# Nanobody mutations at the MazF interface

The target is the toxin MazF from Pseudomonadota.

Target sequence: MRRGDLVSLPLATVDGAPRLALVIQSDLFAAHPSVTILPVTHEVRNTPLFRVPVNPGERNGLDKPCEVMADKAQTVARSTVGDLLGHLAEEDMLAVSRALAVFLGVV

Starting nanobody, numbered sequentially along its chain: QVQLVESGGALVQPGGSLRLSCAASGFTIRGSVLRWYRQAPGKEREWVAGMGSKGTYISYEDSVKGRFTISRDDARNTVYLQMNSLKPEDTAVYYCNVYSRDNYWGQGTQVTVSS

Predicted structure:
């Protein structure tokens, strides 16, 4: 599990469908017992400052267009992470990192 | 020494069934993301089905939902794609992909659906 991995969170669901999440924690902390993620949603709201659109790609494991929610960072126990699904392209990760930095006020 | 070898592609009539196999050697598929792609003539390769690293998150491209089933046999180190109710638009070369730390592709197997 590395920064940029798309994963499932099977315990973070309503109606039995697992939530998707993007790992944003630095690989330097891969042994940490928790992991920080951004939720990924199929509900498109078109709020470009903190919702990052990601389309299905060869390696990301997405089946339809999604938004990464840069406004909803969460830290979860690593044991609650379900399946690895894929990995985001570098271009998409740059967009996510920029949106997160804006939202957190570090730029 | 690392190989993915697809098999099971054939010519079938519309409404028929095929089971594709993808045998891995030189590494284990356990703990890997498993995917099937297809490429029709003159088109880009498209994702068809995926299974997450623990086998609990499974997803399909809309046009194949309810007709295709991805599965795995870790003891045989093999990924499967069961294809039912085949249509002419399913005609393509089908590729197996296994992803974890490395990203491995098979050579493809031809599926042709024609009367």
């Amino acid at each position: 599990m590395r920064r940029g991995d798309l994963v499932s969170l099977p315990l973070a669901t309503v109606d039995g469908a697992p939530r998707l999440a993007l790992v944003i924690q630095s690989d330097l902390f891969a042994a940490h017992p928790s992991v920080t993620i951004l939720p990924v949603t199929h509900e498109v709201r078109n709020t470009p400052l903190f919702r990052v659109p990601v389309n299905p790609g060869e390696r990301n494991g997405l089946d339809k267009p999604c938004e990464v929610m840069a406004d909803k960072a969460q830290t979860v126990a690593r044991s609650t992470v379900g399946d690895l699904l894929g990995h985001l392209a570098e271009e998409d990760m740059l967009a996510v990192s920029r949106a997160l930095a804006v939202f957190l006020g570090v730029v | 020494q690392v190989q993915l070898v697809e098999s099971g592609g054939a010519l079938v009539q519309p409404g028929g069934s095929l089971r594709l196999s993808c045998a891995a050697s030189g590494f284990t598929i356990r703990g890997s993301v498993l995917r099937w792609y297809r490429q029709a003539p003159g088109k880009e390769r498209e994702w068809v089905a995926g299974m997450g690293s623990k086998g609990t998150y499974i997803s399909y491209e809309d046009s194949v939902k309810g007709r295709f089933t991805i599965s795995r046999d870790d003891a045989r180190n093999t990924v499967y794609l069961q294809m039912n109710s085949l249509k002419p638009e399913d005609t393509a070369v089908y590729y197996c992909n296994v992803y974890s730390r490395d990203n491995y592709w098979g050579q493809g197997t031809q599926v042709t659906v024609s009367s």

All structures and binding effects described here were computed rather than measured.

## CDR2 and CDR1 against the target's loops

The first round made T56I in CDR2 of the starting design, the initial parent. Thr56 hydrogen-bonded to the target's Asp83 through both its backbone and its side chain. The mutation was predicted to impair binding. Ile56 kept only the backbone bond, while the binder's Ser53 and Lys54 also lost contacts with Asp83. The threonine hydroxyl, which isoleucine lacks, probably helped hold the loop around this carboxylate.

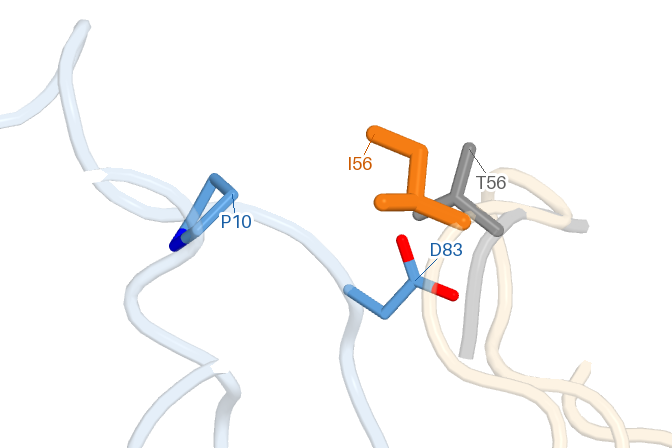
T56I near the target's Pro10 and Asp83, with the old side chain in gray, the new one in orange and target residues in blue. Here and below, any dashes link polar atoms that lie close in one sampled model; the text goes by what most predictions agree on, which may be fewer bonds.

K54S replaced a CDR2 lysine that lay against the target's Gly82 and Asp83, hydrogen-bonding to the Val81 backbone with its side chain and to Asp83 with its own backbone. The variant was predicted to bind far more weakly. It yielded no reliable model of the complex, so the reason is an inference: serine has neither the reach to Val81 nor a positive charge to complement Asp83.

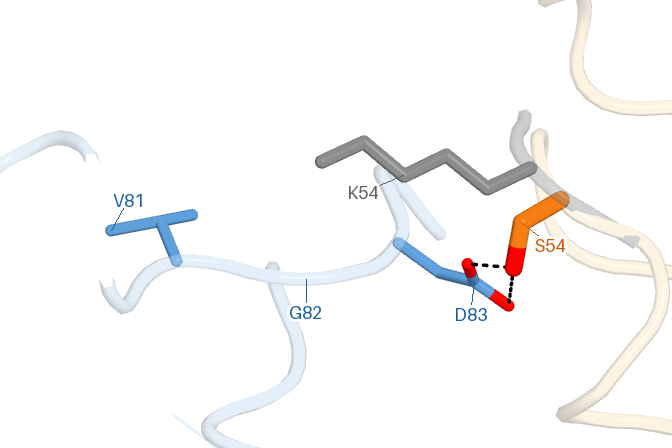
K54S beside the target's Val81, Gly82 and Asp83.

In CDR1, R35I changed an arginine that rested on the target's Arg59 and hydrogen-bonded to the backbones of Arg59 and Leu85. This was predicted to be severely damaging, and the binder could not be placed with confidence. Arginine had linked two separate stretches of target backbone, which a short, nonpolar side chain presumably could not do.

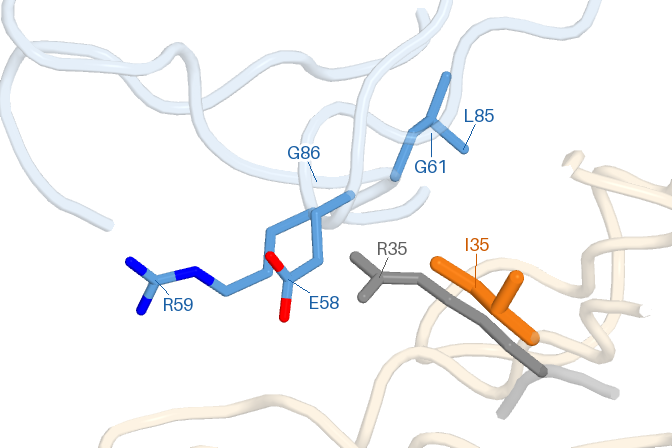
R35I among the target's Glu58, Arg59, Gly61, Leu85 and Gly86.

G55S and Y57D came together in CDR2. Both original residues made backbone hydrogen bonds to the target's Asp83, and the tyrosine also packed against Ser8, Pro18, Leu20, Asp83 and Leu85. The pair underperformed badly in silico, leaving no dependable pose. Trading an aromatic ring for a carboxylate on a largely nonpolar patch, next to another acid, was a plausible cause, though the effect of Ser55 could not be separated out.

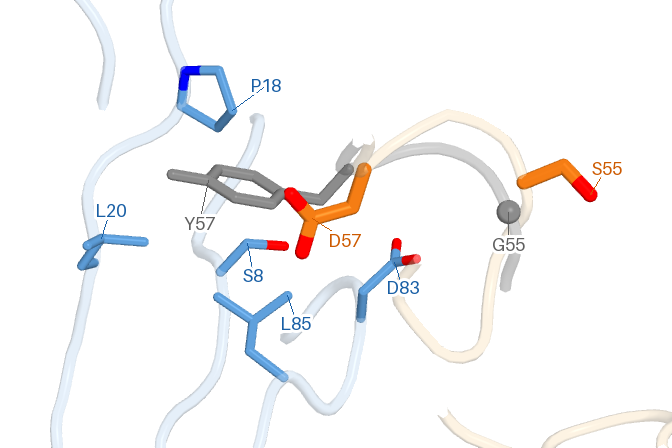
Y57D and G55S laid onto the parent's pose, with the target's Ser8, Pro18, Leu20, Asp83 and Leu85.

## CDR2 and CDR3 around Asp83 and Arg59

The next round combined G55E with N103S. Gly55 supplied its backbone bond to the target's Asp83, while Asn103 in CDR3 only grazed the target's Arg59. Weaker binding was predicted. Glu55 kept the bond and Ser103 remained just as peripheral, so the contacts did not explain the loss. A side chain at position 55 may have strained the CDR2 turn, but either mutation could have contributed.

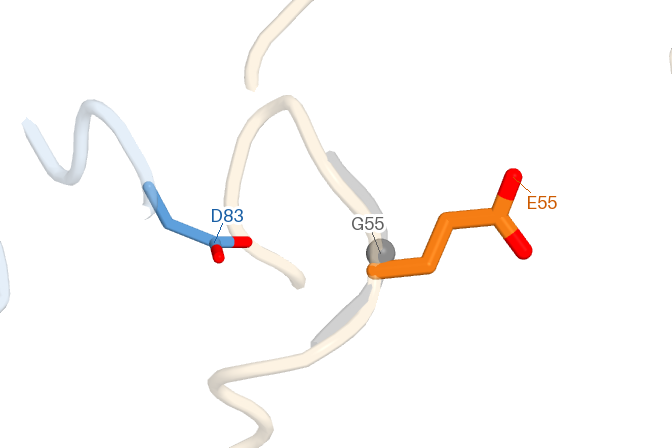
G55E next to the target's Asp83.

G52P altered a CDR2 glycine that had only faint contact with the target's Asp83, Leu84 and Leu85. It was predicted to impair binding greatly, and no convincing complex emerged. Despite touching so little, glycine may have provided the clearance or backbone flexibility that let the following residues settle against the target.

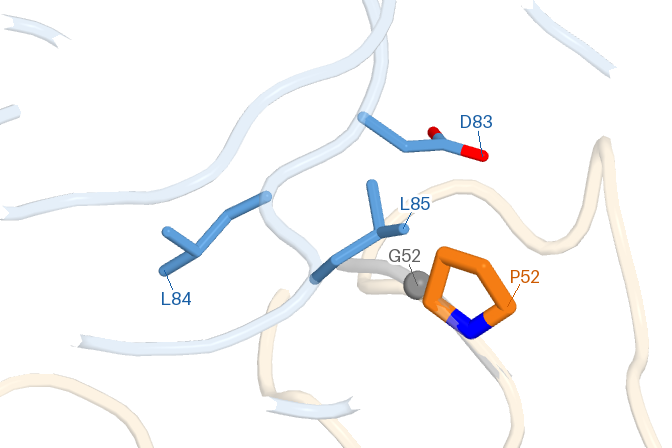
G52P facing the target's Asp83, Leu84 and Leu85.

S53D in CDR2 was paired with S100N in CDR3. Ser53 packed on the target's Leu84, hydrogen-bonded to that residue's backbone through both side chain and main chain, and made a backbone bond to Asp83. Ser100 had no consistent partner. This variant was predicted to bind more tightly and became the parent.

Asp53 preserved the Leu84 interactions, but gave up the bond to Asp83 and brought a like charge close to it. Asn100 also found no consistent partner, and the binder's framework Arg45 lost its salt bridge to the target's Glu58. These changes did not account for the gain, and neither mutation could be credited alone.

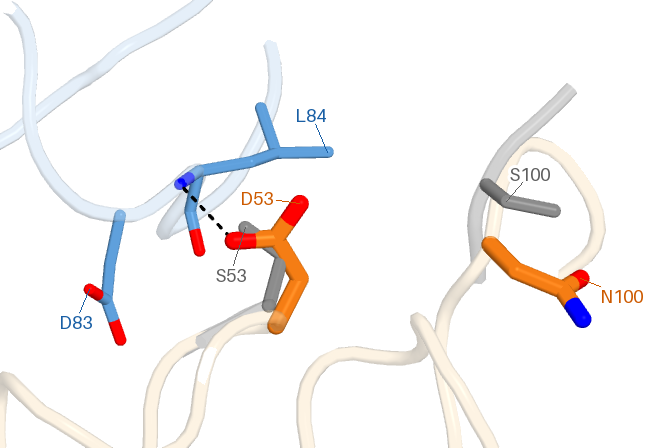
S53D and S100N, with the target's Asp83 and Leu84.

On this parent, Y99E replaced a CDR3 tyrosine that lay against the target's Gly86 and His87. The mutation was predicted to be tolerated, with binding about unchanged, and was not carried forward. Glu99 formed a salt bridge with the target's Arg59, and the binder's Arg45 regained its bridge to Glu58. The new charge pairs may simply have offset the lost aromatic packing.

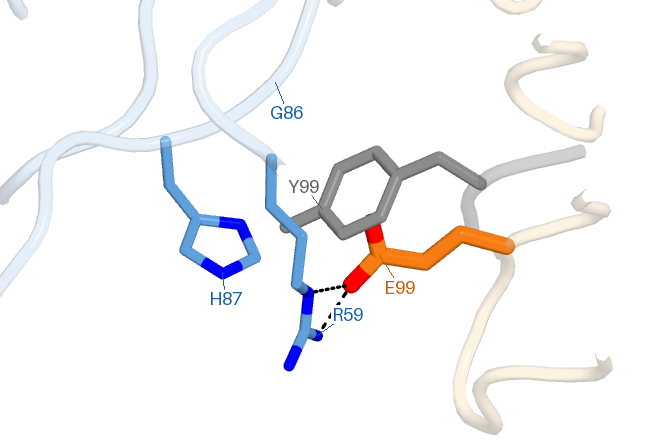
Y99E with the target's Arg59, Gly86 and His87.

K54Y returned to the CDR2 lysine, which in this parent hydrogen-bonded to the backbone of the target's Gly82 while still packing on Gly82 and Asp83 and making its backbone bond to Asp83. The prediction was for much weaker binding. Tyr54 retained only some packing on Asp83. Together with the serine result, this suggested that the site needed a flexible, positively charged side chain, for which bulk was no substitute.

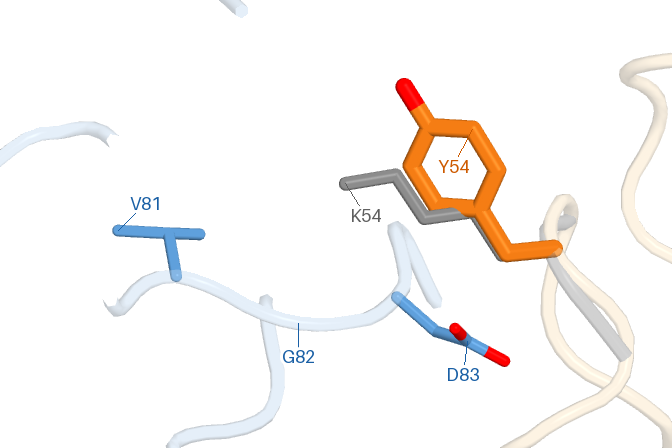
K54Y alongside the target's Val81, Gly82 and Asp83.

G55F and N103F introduced aromatic rings in CDR2 and CDR3. Gly55 had its backbone bond to the target's Asp83, and Asn103 now packed on the target's Arg59. The double mutant underperformed the parent in silico. Phe55 kept the bond, and Phe103 touched His87 as well as Arg59. The binder also gained an Arg45 salt bridge to Glu58, a Tyr99 hydrogen bond to Asp5 and an Arg101 backbone bond to Arg2. A cost in loop shape at position 55 may have outweighed these additions, although Phe103 was not tested alone.

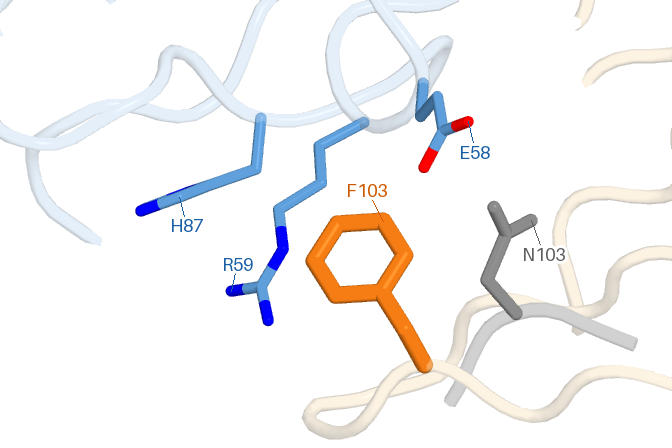
N103F with the target's Glu58, Arg59 and His87.

## The CDR2 loop and the surface around Leu85

Y57S removed the CDR2 ring that covered the target's Ser8, Pro18, Leu20, Asp83 and Leu85, from a residue whose backbone also bonded to Asp83. This was predicted to impair binding. Ser57 gained a hydrogen bond to Ser8 and stayed in contact with Asp83, but left the proline and leucines uncovered, and the binder's Lys54 lost its backbone bond to Asp83. The new polar contact apparently could not repay the lost hydrophobic burial, consistent with the earlier variant containing Asp57.

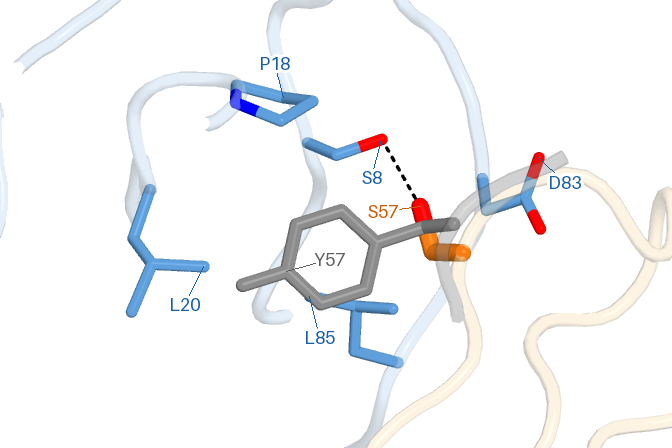
Y57S over the target's Ser8, Pro18, Leu20, Asp83 and Leu85.

G55L changed the CDR2 glycine by itself, at a position whose only interaction was the backbone bond to the target's Asp83. The leucine variant was predicted to bind more weakly. The bond survived and the side chain found no partner, so the contacts offered no explanation. Every variant that replaced Gly55 had fallen behind, which would fit a turn using backbone angles that glycine adopts most easily.

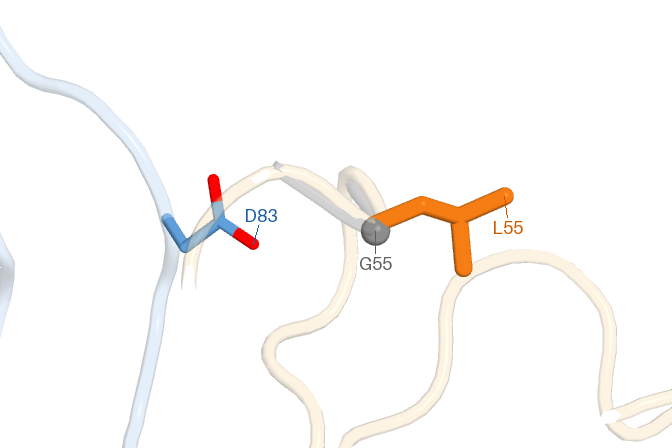
G55L beside the target's Asp83.

G52A was made together with Y99H. Gly52 in CDR2 brushed the target's Asp83, Leu84 and Leu85, and Tyr99 in CDR3 packed on Gly86 and His87. The combination was predicted to be highly damaging and gave no trustworthy pose. Since position 99 had accepted glutamate and position 52 had rejected proline, the added methyl group of Ala52 was the likelier cause, though this round did not isolate it.

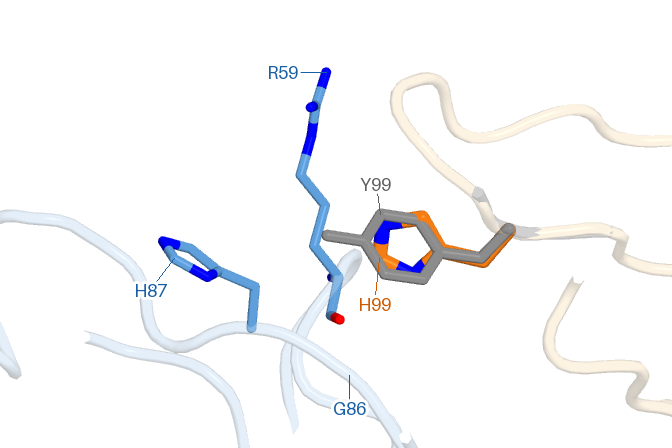
Y99H laid onto the parent's pose, with the target's Arg59, Gly86 and His87.

G52Y and D53A changed adjacent CDR2 residues. Gly52 skimmed the target's Asp83 to Leu85, while Asp53 sat near Asp83, packed on Leu84 and hydrogen-bonded to its backbone. The variant fell far short of the parent in silico, and its placement was uncertain. Tyrosine may have overfilled the space at position 52, and alanine could not make the side-chain bond to Leu84. Either or both could have been responsible.

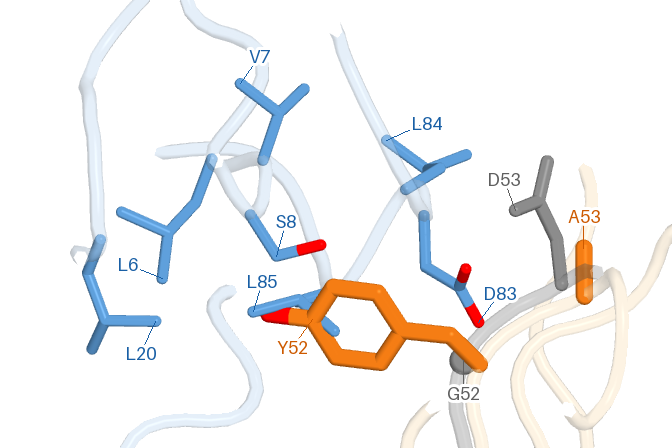
G52Y and D53A laid onto the parent's pose, with the target's Leu6, Val7, Ser8, Leu20 and Asp83 to Leu85.

## CDR3 and CDR1 at the Glu58–Gly61 loop

N103I changed only the CDR3 asparagine that rested on the target's Arg59. It was predicted to improve binding, and the variant became the parent. Ile103 packed against both Glu58 and Arg59, and the binder's Arg35 gained contact with Gly61. Although those two target residues are charged, their side chains have nonpolar stems that isoleucine probably covered well. The earlier serine and phenylalanine variants were no fair comparison, because both had also lost Gly55.

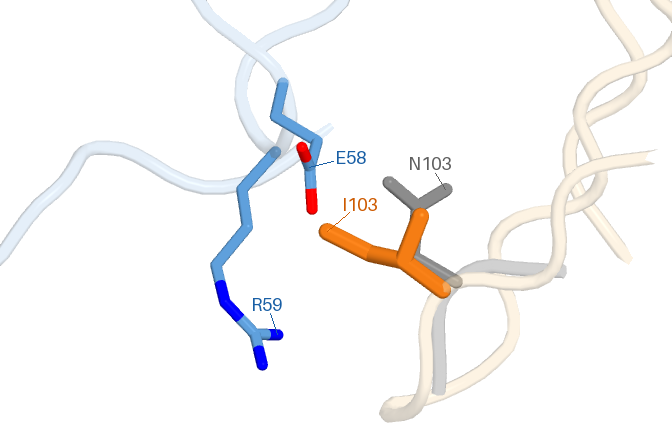
N103I against the target's Glu58 and Arg59.

R35Q replaced the CDR1 arginine, which by then hydrogen-bonded to the backbones of the target's Glu58, Arg59 and Leu85 and packed on Gly61. Binding was predicted to be much weaker. Gln35 made only glancing contact with Gly61. The binder's Tyr37 picked up a bond to the Glu58 backbone, but Arg101 lost its backbone bond to Arg59, and Ile103 lost its packing on Glu58. As with isoleucine at position 35, the likely deficit was the reach and multiple hydrogen-bond donors of arginine.

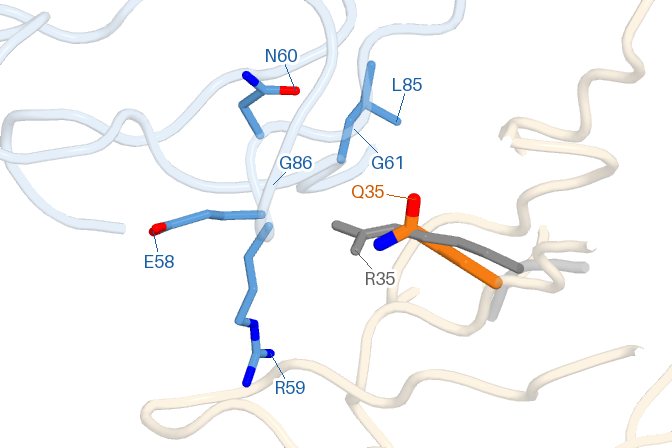
R35Q among the target's Glu58, Arg59, Asn60, Gly61, Leu85 and Gly86.

## The interface as a whole

The best design carried S53D, S100N and N103I. It far outperformed the starting nanobody in silico, and its interface was predicted with confidence.

Its sequence: QVQLVESGGALVQPGGSLRLSCAASGFTIRGSVLRWYRQAPGKEREWVAGMGDKGTYISYEDSVKGRFTISRDDARNTVYLQMNSLKPEDTAVYYCNVYNRDIYWGQGTQVTVSS

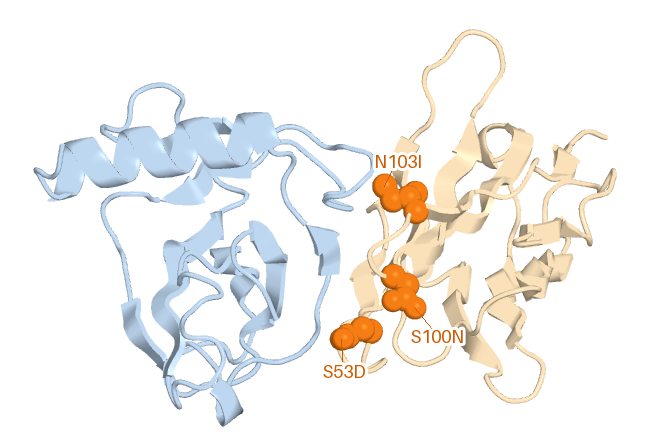
The final complex, with the target in pale blue, the binder in pale orange and side chains that differ from the start as orange spheres.

The predictions favor a binder that holds two parts of MazF together. At the target's Gly82–Leu85 segment, they favor a CDR2 that wraps Asp83 in hydrogen bonds, with glycine at 52 and 55, lysine at 54 and the threonine hydroxyl at 56. Position 53 bonded to the Leu84 backbone as either serine or aspartate, and aspartate's advantage was seen only alongside Asn100. Position 57 is best served by a large ring over the target's Pro18, Leu20 and Leu85.

At the target's Glu58–Gly61 loop, the predictions favor arginine at 35, bridging to the Leu85 backbone, and isoleucine at 103, covering Glu58 and Arg59. Position 99 appears more permissive, accepting either tyrosine packing or a glutamate salt bridge. The binder's Val33, Trp47, Arg101 and Trp105 add packing but were not varied.

The predictions argue against adding side chains at the two CDR2 glycines, replacing Arg35 or Lys54, removing the hydroxyl at 56, or putting a small polar residue at 57. New contacts elsewhere did not make up for such losses.